# Antibody Fv variants against a cytochrome c domain-containing protein

Target, a cytochrome c domain-containing protein from Pseudomonadota: MKIFAVSRMAGMLLLGAAGACWAGEPDSQLLEKGKVLFTTEAVPACAICHALKDAGAVGEIGPDLDELKPDAERIKKVLHEGMGAMPSFADTLDEEAMDAIAAYVVHATGGGQ

Starting Fv, with heavy (HC) and light (LC) chains each numbered sequentially: VH: QVQLVQSGAEVKKPGASVKVSCKASGYIFTLEAMHWVRQAPGQGLEWMGYINIVFGAPKYNEKFRGKATMTSDTSASTAYMELSSLRSDDTAVYYCARFGDGSNYFAYWGQGTTVTVSS VL: DIVMTQSPSTLSASVGDRVTITCKASQDISDDLAWYQQKPGKAPKLLISDADTLESGVPSRFSGSGSGTEFTLTISSLQPDDFATYFCQQADLSPYTFGQGTKLEIK

Structure prediction before any mutation:
């Protein structure tokens, strides 16, 4: 039972004590929220315009996100501001939703370098 | 060559509304948002917001939310801005403007529409 | 909102003079700054983008510099066509904001 408590090895994966837990890897609920927003619940859905392999998205109107590999700051700026044919999402997404989309795209692409 | 041609000057009484048009030519209308900028007499320039043409989705400077309504008609390649409940301090020149290609700076401007609100 | 402060408000100069106009941002805007020229009864004309990039068709006597919070527009040898009002504008974060302008007058 304790051996299956992968929690002991999680110390290396989670960066250790309580403080590291909330500073570590993105919450899986956050990533799932981001994926659902990306594929279906954002209006317009990001997948309509963007390619992203993890999401099964093949949109060609906007940049291919697997190629671009944007960081979270860049993603959130464009979600707030809009650009060209991409609208602003500031009136339809709250900060938690934007954080979820950014976290999902970064995770799915390995963005941020 | 990109051209933005605005509707003519308007004189209104307080409480009225006005709708300014901006007809675009020389580019694919849906590829760029149309921005609106105002200039009160003897004053600087104020960005009011834009309309995303593909989705018909406005983004407002919060100062003008509820005052301005931005729309477009893709079949006419025309953007519109309606000002409601006009007051004397709405007297200004109103410009439509578009970003330059691959840019976020206003390379293209309409000639301006003077709106005068007086009793 | 990011406040853009221009100085001076009015500048008197003669043809051939070198003039400098300053723009200060209330926070770091990187190089996301434009300069515009406006003549009476006309729309603004974009001169400089990204703080230092001269727009096509703009005379080489115009130059821009700066980053972060302080920016300058320089006209190296003033011509009669250059008497106008000049505005800076930050393009970093909406609402996009303009300086209040610098009126360049003939002395």
């Amino acid at each position: 039972m304790k051996i299956f408590a992968v929690s002991r090895m999680a110390g290396m994966l989670l960066l250790g004590a309580a403080g590291a837990c909330w500073a570590g890897e993105p919450d899986s609920q956050l990533l799932e929220k981001g994926k659902v927003l990306f594929t279906t619940e954002a209006v317009p859905a990001c997948a309509i315009c963007h390619a992203l392999k993890d999401a099964g998205a093949v949109g060609e109107i906007g940049p291919d996100l697997d190629e671009l590999k944007p960081d979270a700051e860049r993603i959130k700026k464009v979600l707030h501001e809009g650009m060209g044919a991409m609208p602003s999402f500031a009136d339809t997404l709250d900060e938690e939703a934007m954080d979820a989309i950014a976290a999902y795209v970064v995770h799915a692409t390995g963005g941020g370098q | 060559q990109v051209q933005l041609v605005q509707s003519g000057a308007e004189v209104k009484k307080p409480g009225a509304s006005v709708k300014v048009s901006c007809k675009a030519s020389g580019y694919i209308f849906t590829l760029e948002a149309m921005h609106w900028v105002r200039q009160a007499p003897g004053q600087g320039l104020e960005w009011m917001g834009y309309i995303n043409i593909v989705f018909g989705a406005p983004k407002y400077n919060e100062k003008f939310r509820g005052k301005a309504t931005m729309t477009s008609d893709t079949s006419a390649s025309t953007a519109y801005m309606e000002l409601s409940s006009l007051r004397s301090d709405d007297t200004a020149v109103y410009y439509c403007a578009r970003f330059g290609d691959g840019s976020n700076y206003f390379a293209y401007w309409g000639q301006g529409t003077t709106v005068t609100v007086s009793s | 909102d990011i406040v853009m402060t221009q100085s001076p408000s009015t500048l008197s100069a003669s043809v051939g003079d070198r003039v400098t106009i300053t723009c200060k941002a209330s926070q770091d805007i990187s190089d996301d700054l434009a300069w515009y020229q406006q003549k009476p009864g006309k729309a603004p004309k974009l001169l400089i983008s990204d703080a230092d990039t001269l727009e096509s068709g703009v005379p080489s006597r115009f130059s821009g510099s700066g980053s972060g919070t302080e920016f300058t527009l320089t006209i190296s040898s003033l011509q009669p066509d250059d008497f106008a009002t000049y505005f800076c504008q930050q393009a970093d974060l909406s609402p996009y904001t303009f300086g209040q302008g610098t009126k360049l007058e003939i002395k």

All structures and binding changes here are computed predictions, and none has been checked by measurement.

## Trial 1: HC A33T + HC K59S

HC Ala33 grazes target Gly84, while HC Lys59 lightly contacts target His80, Glu81, Ser88 and Ala90. Predicted binding is much weaker than for the starting Fv, which remains the working design. The variant cannot be placed reliably on the target, so contacts offer no explanation.

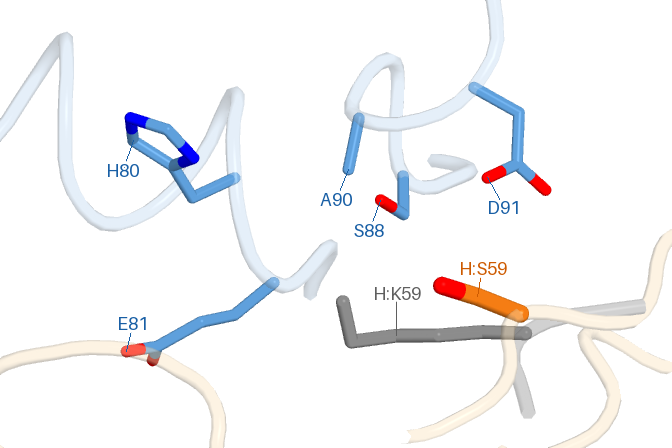
HC K59S near target His80, Glu81, Ser88 and Ala90, with the old side chain gray, the new one orange and target residues blue. These views use one predicted model apiece and draw its polar contacts as dashes; only those that persist from model to model count as bonds in the text.

## Trial 2: HC N52Q + HC F55I

In CDR-H2, HC Asn52 hydrogen-bonds to the target Ala85 backbone and rests against target Pro87. HC Phe55 lies against target Pro44 and Pro87. The variant scores far below the working design, and its binding mode is uncertain. A longer amide may misalign the hydrogen bond, or isoleucine may fit the prolines less well than a flat ring.

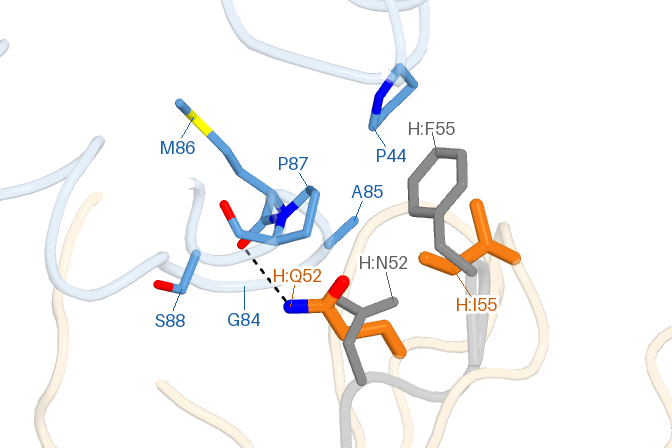
HC N52Q + HC F55I beside target Pro44, Ala85 and Pro87.

## Trial 3: HC N52S + LC D92F

HC Asn52 bonds to the target Ala85 backbone, and LC Asp92 in CDR-L3 forms a salt bridge and a backbone hydrogen bond with target Lys77. The pair is predicted to weaken binding sharply. No dependable complex emerges. Serine may be too short to reach and phenylalanine cannot pair with a charge, but their effects cannot be separated.

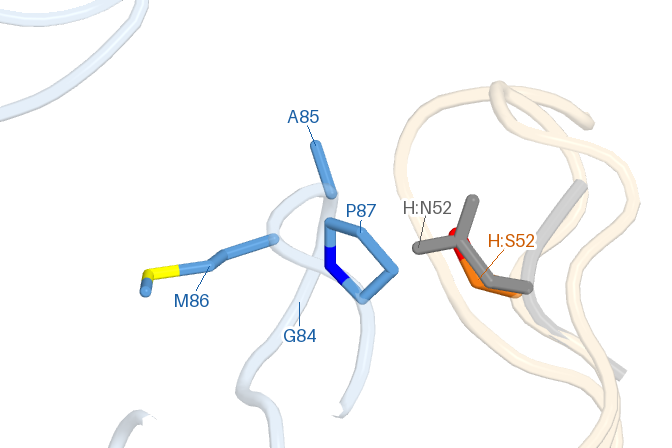
HC N52S, overlaid on the working design's pose, near target Ala85 and Pro87.

## Trial 4: HC A33L + HC P58G

HC Ala33 in CDR-H1 just reaches target Gly84, and HC Pro58 has no lasting target contact. Predicted binding is greatly reduced, leaving the Fv's placement unclear. Together with trial 1, this suggests little room at HC position 33, although each substitution there comes with another mutation.

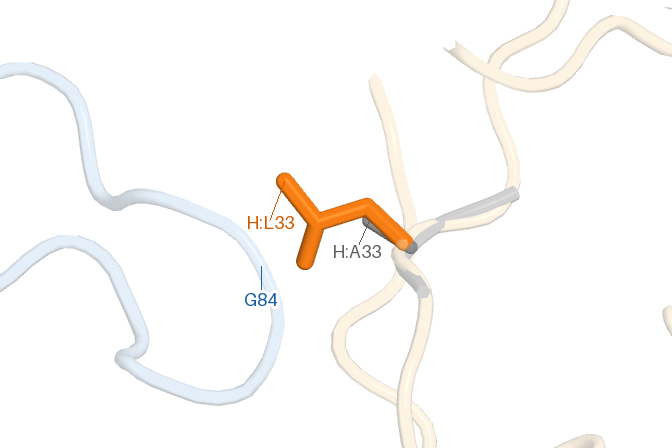
HC A33L, overlaid on the working design's pose, beside target Gly84.

## Trial 5: HC Y50D + LC L93I

HC Tyr50 hydrogen-bonds to the backbone of target Glu81, a residue that LC Leu93 brushes. Predicted binding is essentially unchanged, and neither mutation is kept. HC Asp50 loses contact, while LC Ile93 still brushes Glu81. HC Lys59 gains a salt bridge to that glutamate and a hydrogen bond to its backbone, which may compensate.

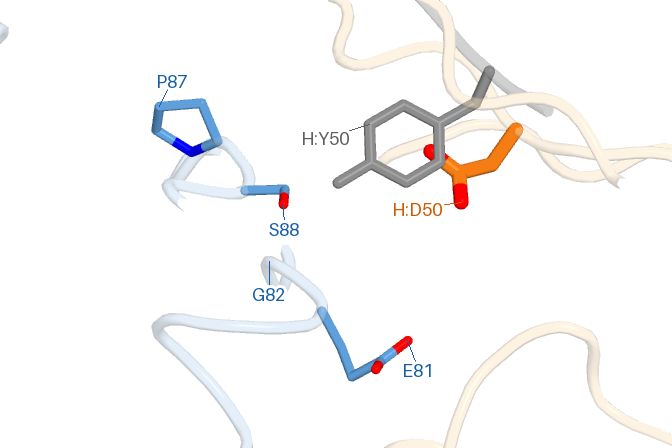
HC Y50D near target Glu81, Gly82, Pro87 and Ser88.

## Trial 6: HC F55L + LC Y96P

HC Phe55 covers target Pro44 and Pro87, and LC Tyr96 hydrogen-bonds to target Glu81. This variant scores far below the working design. Its geometry is unresolved, but leucine lacks the aromatic face, while proline removes the hydroxyl and may distort CDR-L3.

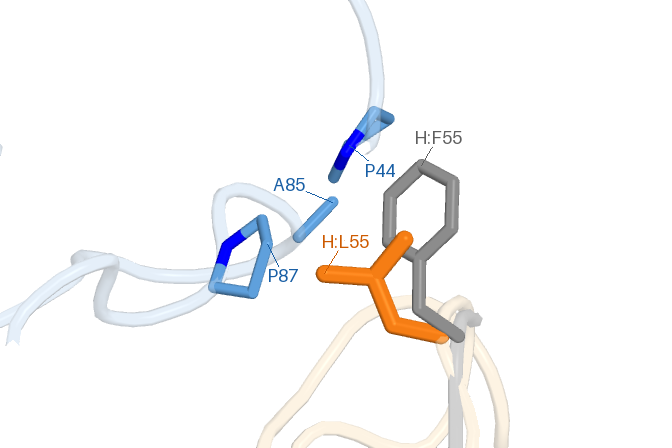
HC F55L, overlaid on the working design's pose, with target Pro44, Ala85 and Pro87.

## Trial 7: HC V54R + LC L93R

HC Val54 in CDR-H2 sits against target Ala85, and LC Leu93 grazes target Glu81. Predicted binding is improved, and this variant becomes the working design. HC Arg54 keeps the Ala85 contact and extends to target Ile61, so its longer side chain plausibly adds packing. LC Arg93 still only grazes Glu81, though its positive charge may suit that acidic neighbor. Neither mutation is tested alone.

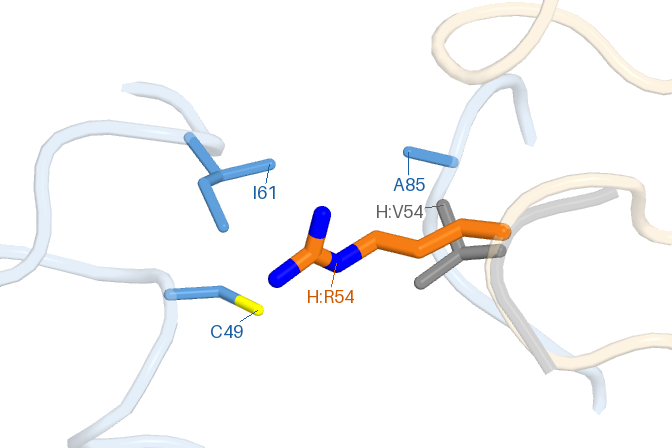
HC V54R, with the earlier binder overlaid on the new pose, near target Cys49, Ile61 and Ala85.

## Trial 8: HC F55H + HC D101P

HC Phe55 contacts target Pro44 and Pro87, whereas HC Asp101 makes no persistent contact. Predicted binding is much weaker, and the complex is too uncertain to interpret. Histidine may be too polar for the proline patch, or the new proline may bend CDR-H3 unfavorably.

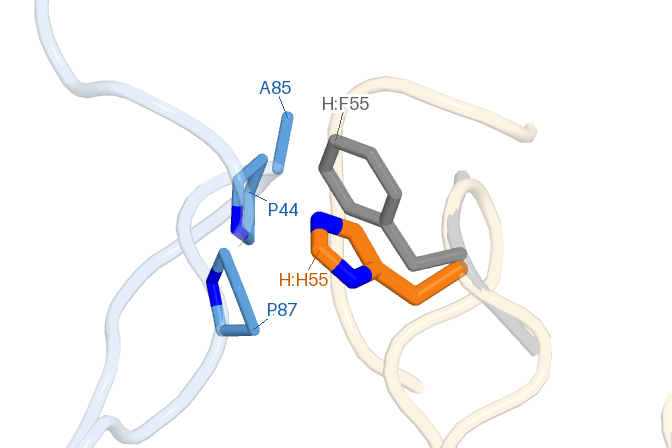
HC F55H, overlaid on the working design's pose, beside target Pro44, Ala85 and Pro87.

## Trial 9: HC L31R + HC G102Y

HC Leu31 shares a backbone-to-backbone hydrogen bond with target Ala85, and HC Gly102 has no stable contact. The variant scores about level with the working design and is set aside. HC Arg31 retains the bond, as a main-chain interaction allows, and HC Tyr102 finds no partner. A backbone bond between HC Ala33 and target Gly84 disappears without evident net cost.

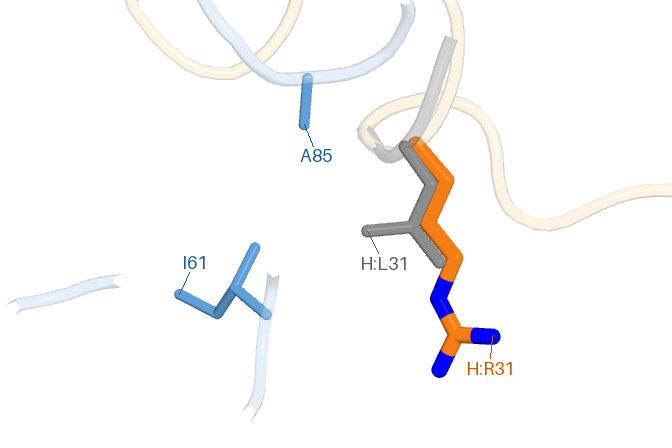
HC L31R near target Ile61 and Ala85.

## Trial 10: HC F55A + LC D32Y

HC Phe55 rests on target Pro44 and Pro87, and LC Asp32 in CDR-L1 forms a salt bridge with target Lys77. The mutations are predicted to weaken binding greatly. No trustworthy pose results, and the loss of either the ring or the charge pair could be responsible.

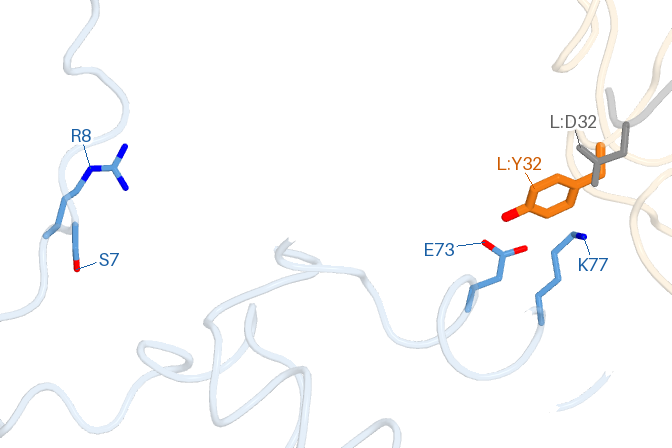
LC D32Y with target Ser7, Arg8, Glu73 and Lys77.

## Trial 11: HC N104R + LC S49W

HC Asn104 in CDR-H3 lies against target Met83, while framework residue LC Ser49 has no regular contact. Predicted binding is about the same, so the working design stands. HC Arg104 contacts target Met9, Glu81 and Met83, and LC Trp49 skims target Arg8. The added contacts bring no clear gain, perhaps because burying a charged group offsets them.

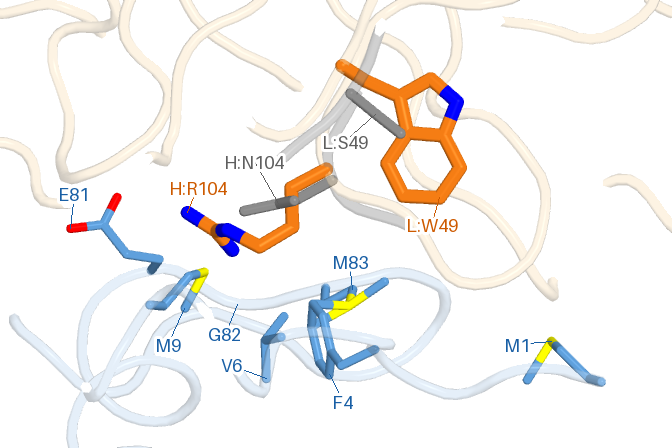
HC N104R + LC S49W near target Met9, Glu81 and Met83.

## Trial 12: LC S30D + LC S49T

Neither LC Ser30 nor LC Ser49 consistently touches the target. Predicted binding is effectively unchanged, and both serines stay. LC Asp30 brushes target Ala10 and Met12, LC Thr49 remains unengaged, and HC Asn52 gains a hydrogen bond to the target Met86 backbone. Both mutated sites appear peripheral.

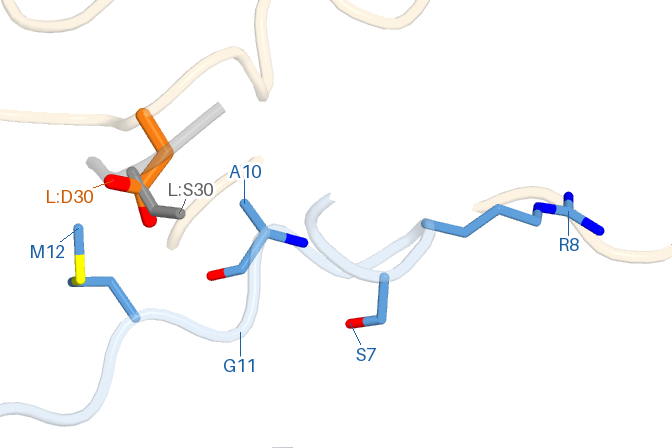
LC S30D near target Arg8, Ala10 and Met12.

## Trial 13: HC E32H + HC N104F

HC Glu32 lightly contacts target Gly84 and Ala85, and HC Asn104 sits against target Met83. Predicted binding is much stronger, and both mutations enter the working design.

The pose shifts, with HC Phe104 nestling against target Lys77, Val78, Glu81 and Met83. The backbones of HC Gly102 and LC Ala91 gain hydrogen bonds to target Arg74 and Lys77, respectively, while LC Asp92 loses its salt bridge to Lys77. The ring probably suits the nonpolar surface formed by valine, methionine and the aliphatic stems of lysine and glutamate. HC His32 keeps the same light contacts, but removing the negative charge there may also contribute.

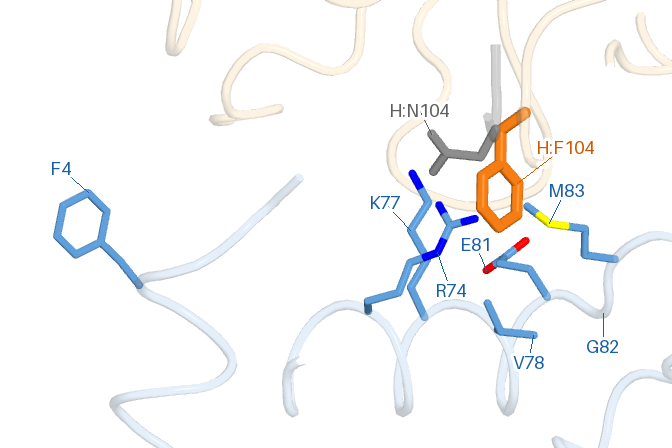
HC N104F with target Arg74, Lys77, Val78, Glu81 and Met83.

## Trial 14: HC L31I + LC Y96R

HC Leu31 bonds through its backbone to target Ala85, and LC Tyr96 hydrogen-bonds to target Glu81. The variant scores far below the working design and has no well-defined placement. Since HC position 31 tolerates arginine in trial 9, losing the tyrosine is the likelier cause, although a branched isoleucine could also interfere.

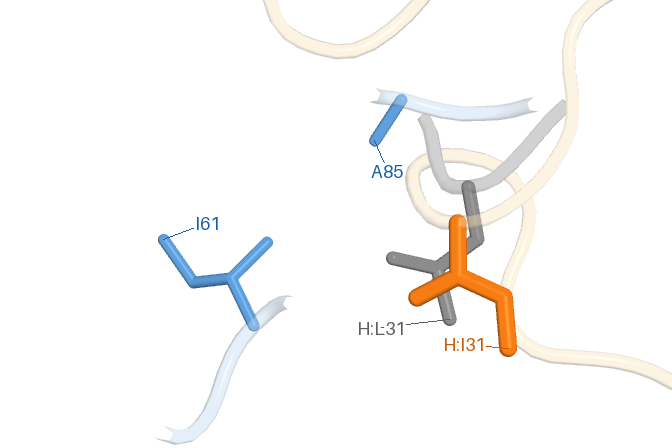
HC L31I beside target Ile61 and Ala85.

## Trial 15: HC F55I + LC S94K

HC Phe55 meets target Pro44 and Pro87, while LC Ser94 hydrogen-bonds to target Glu81 through both backbone and side chain. Predicted binding is sharply reduced, and the new contacts cannot be read reliably. Lysine may be too long to replace serine despite its complementary charge, and the missing phenylalanine is again a suspect.

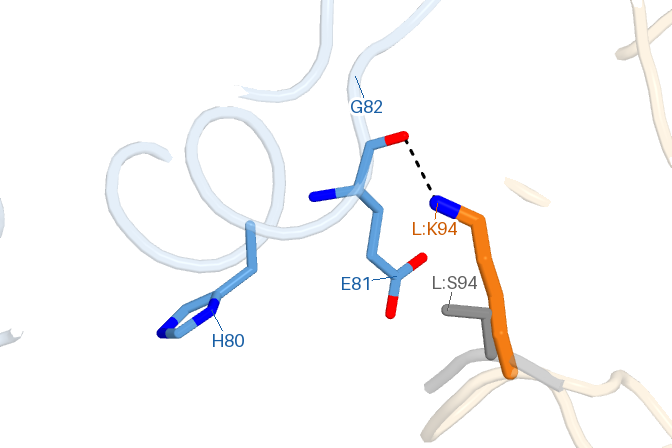
LC S94K near target His80, Glu81 and Gly82.

## Trial 16: LC S30G + LC Y96D

LC Ser30 has no sustained contact, and LC Tyr96 hydrogen-bonds to target Glu81. Predicted binding is much weaker. Neither new residue engages the target, HC Gly102 loses its bond to target Arg74, and HC Phe104 loses its packing against target Val78 and Glu81. LC Asp96 plausibly repels Glu81 and loosens the surrounding interface.

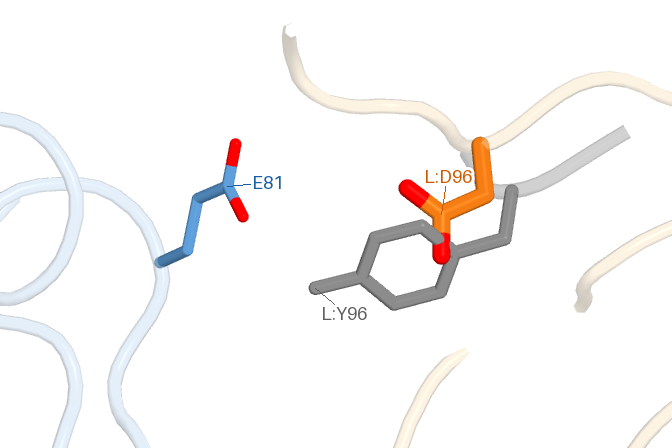
LC Y96D beside target Glu81.

## The resulting design

The best design is that of trial 13, carrying HC E32H + HC V54R + HC N104F + LC L93R. Its predicted binding is much stronger than that of the starting Fv, and its interface is modelled with moderate confidence.

Final sequence: VH: QVQLVQSGAEVKKPGASVKVSCKASGYIFTLHAMHWVRQAPGQGLEWMGYINIRFGAPKYNEKFRGKATMTSDTSASTAYMELSSLRSDDTAVYYCARFGDGSFYFAYWGQGTTVTVSS VL: DIVMTQSPSTLSASVGDRVTITCKASQDISDDLAWYQQKPGKAPKLLISDADTLESGVPSRFSGSGSGTEFTLTISSLQPDDFATYFCQQADRSPYTFGQGTKLEIK

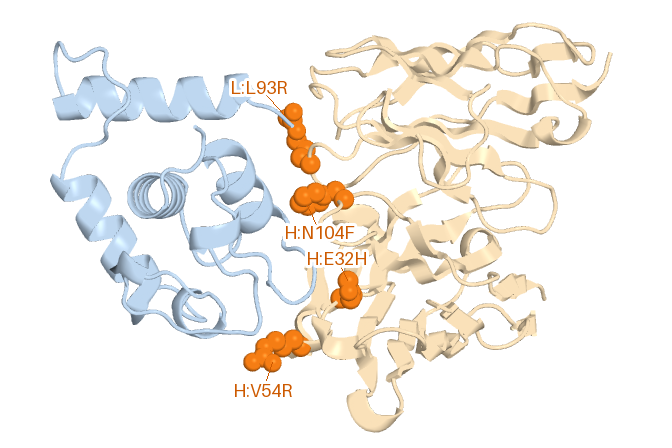
The whole final complex, with the target pale blue, the binder pale orange and side chains that differ from the start as orange spheres.

## What this target wants from a binder

The predictions favor an aromatic ring at HC position 104, against target Lys77, Val78, Glu81 and Met83, and a long side chain such as arginine at HC position 54, reaching target Ile61 and Ala85. These arrive with HC His32 and LC Arg93, respectively. Because every trial pairs mutations, preferences at single positions remain inferences.

The favored designs also keep HC Phe55 against target Pro44 and Pro87, HC Asn52 at the target Ala85 backbone, and a small HC Ala33 beside target Gly84. They meet target Glu81 with the neutral hydroxyls of LC Ser94 and LC Tyr96, and target Lys77 with acidic LC Asp32.

The predictions argue against replacing HC Phe55 or HC Asn52, enlarging HC Ala33, putting aromatics in place of LC Asp32 or LC Asp92, and exchanging the hydroxyls at LC positions 94 and 96 for charged groups, even positive ones. HC position 50 and LC position 49 appear more tolerant, and light contacts with the target's N-terminal segment bring no predicted benefit.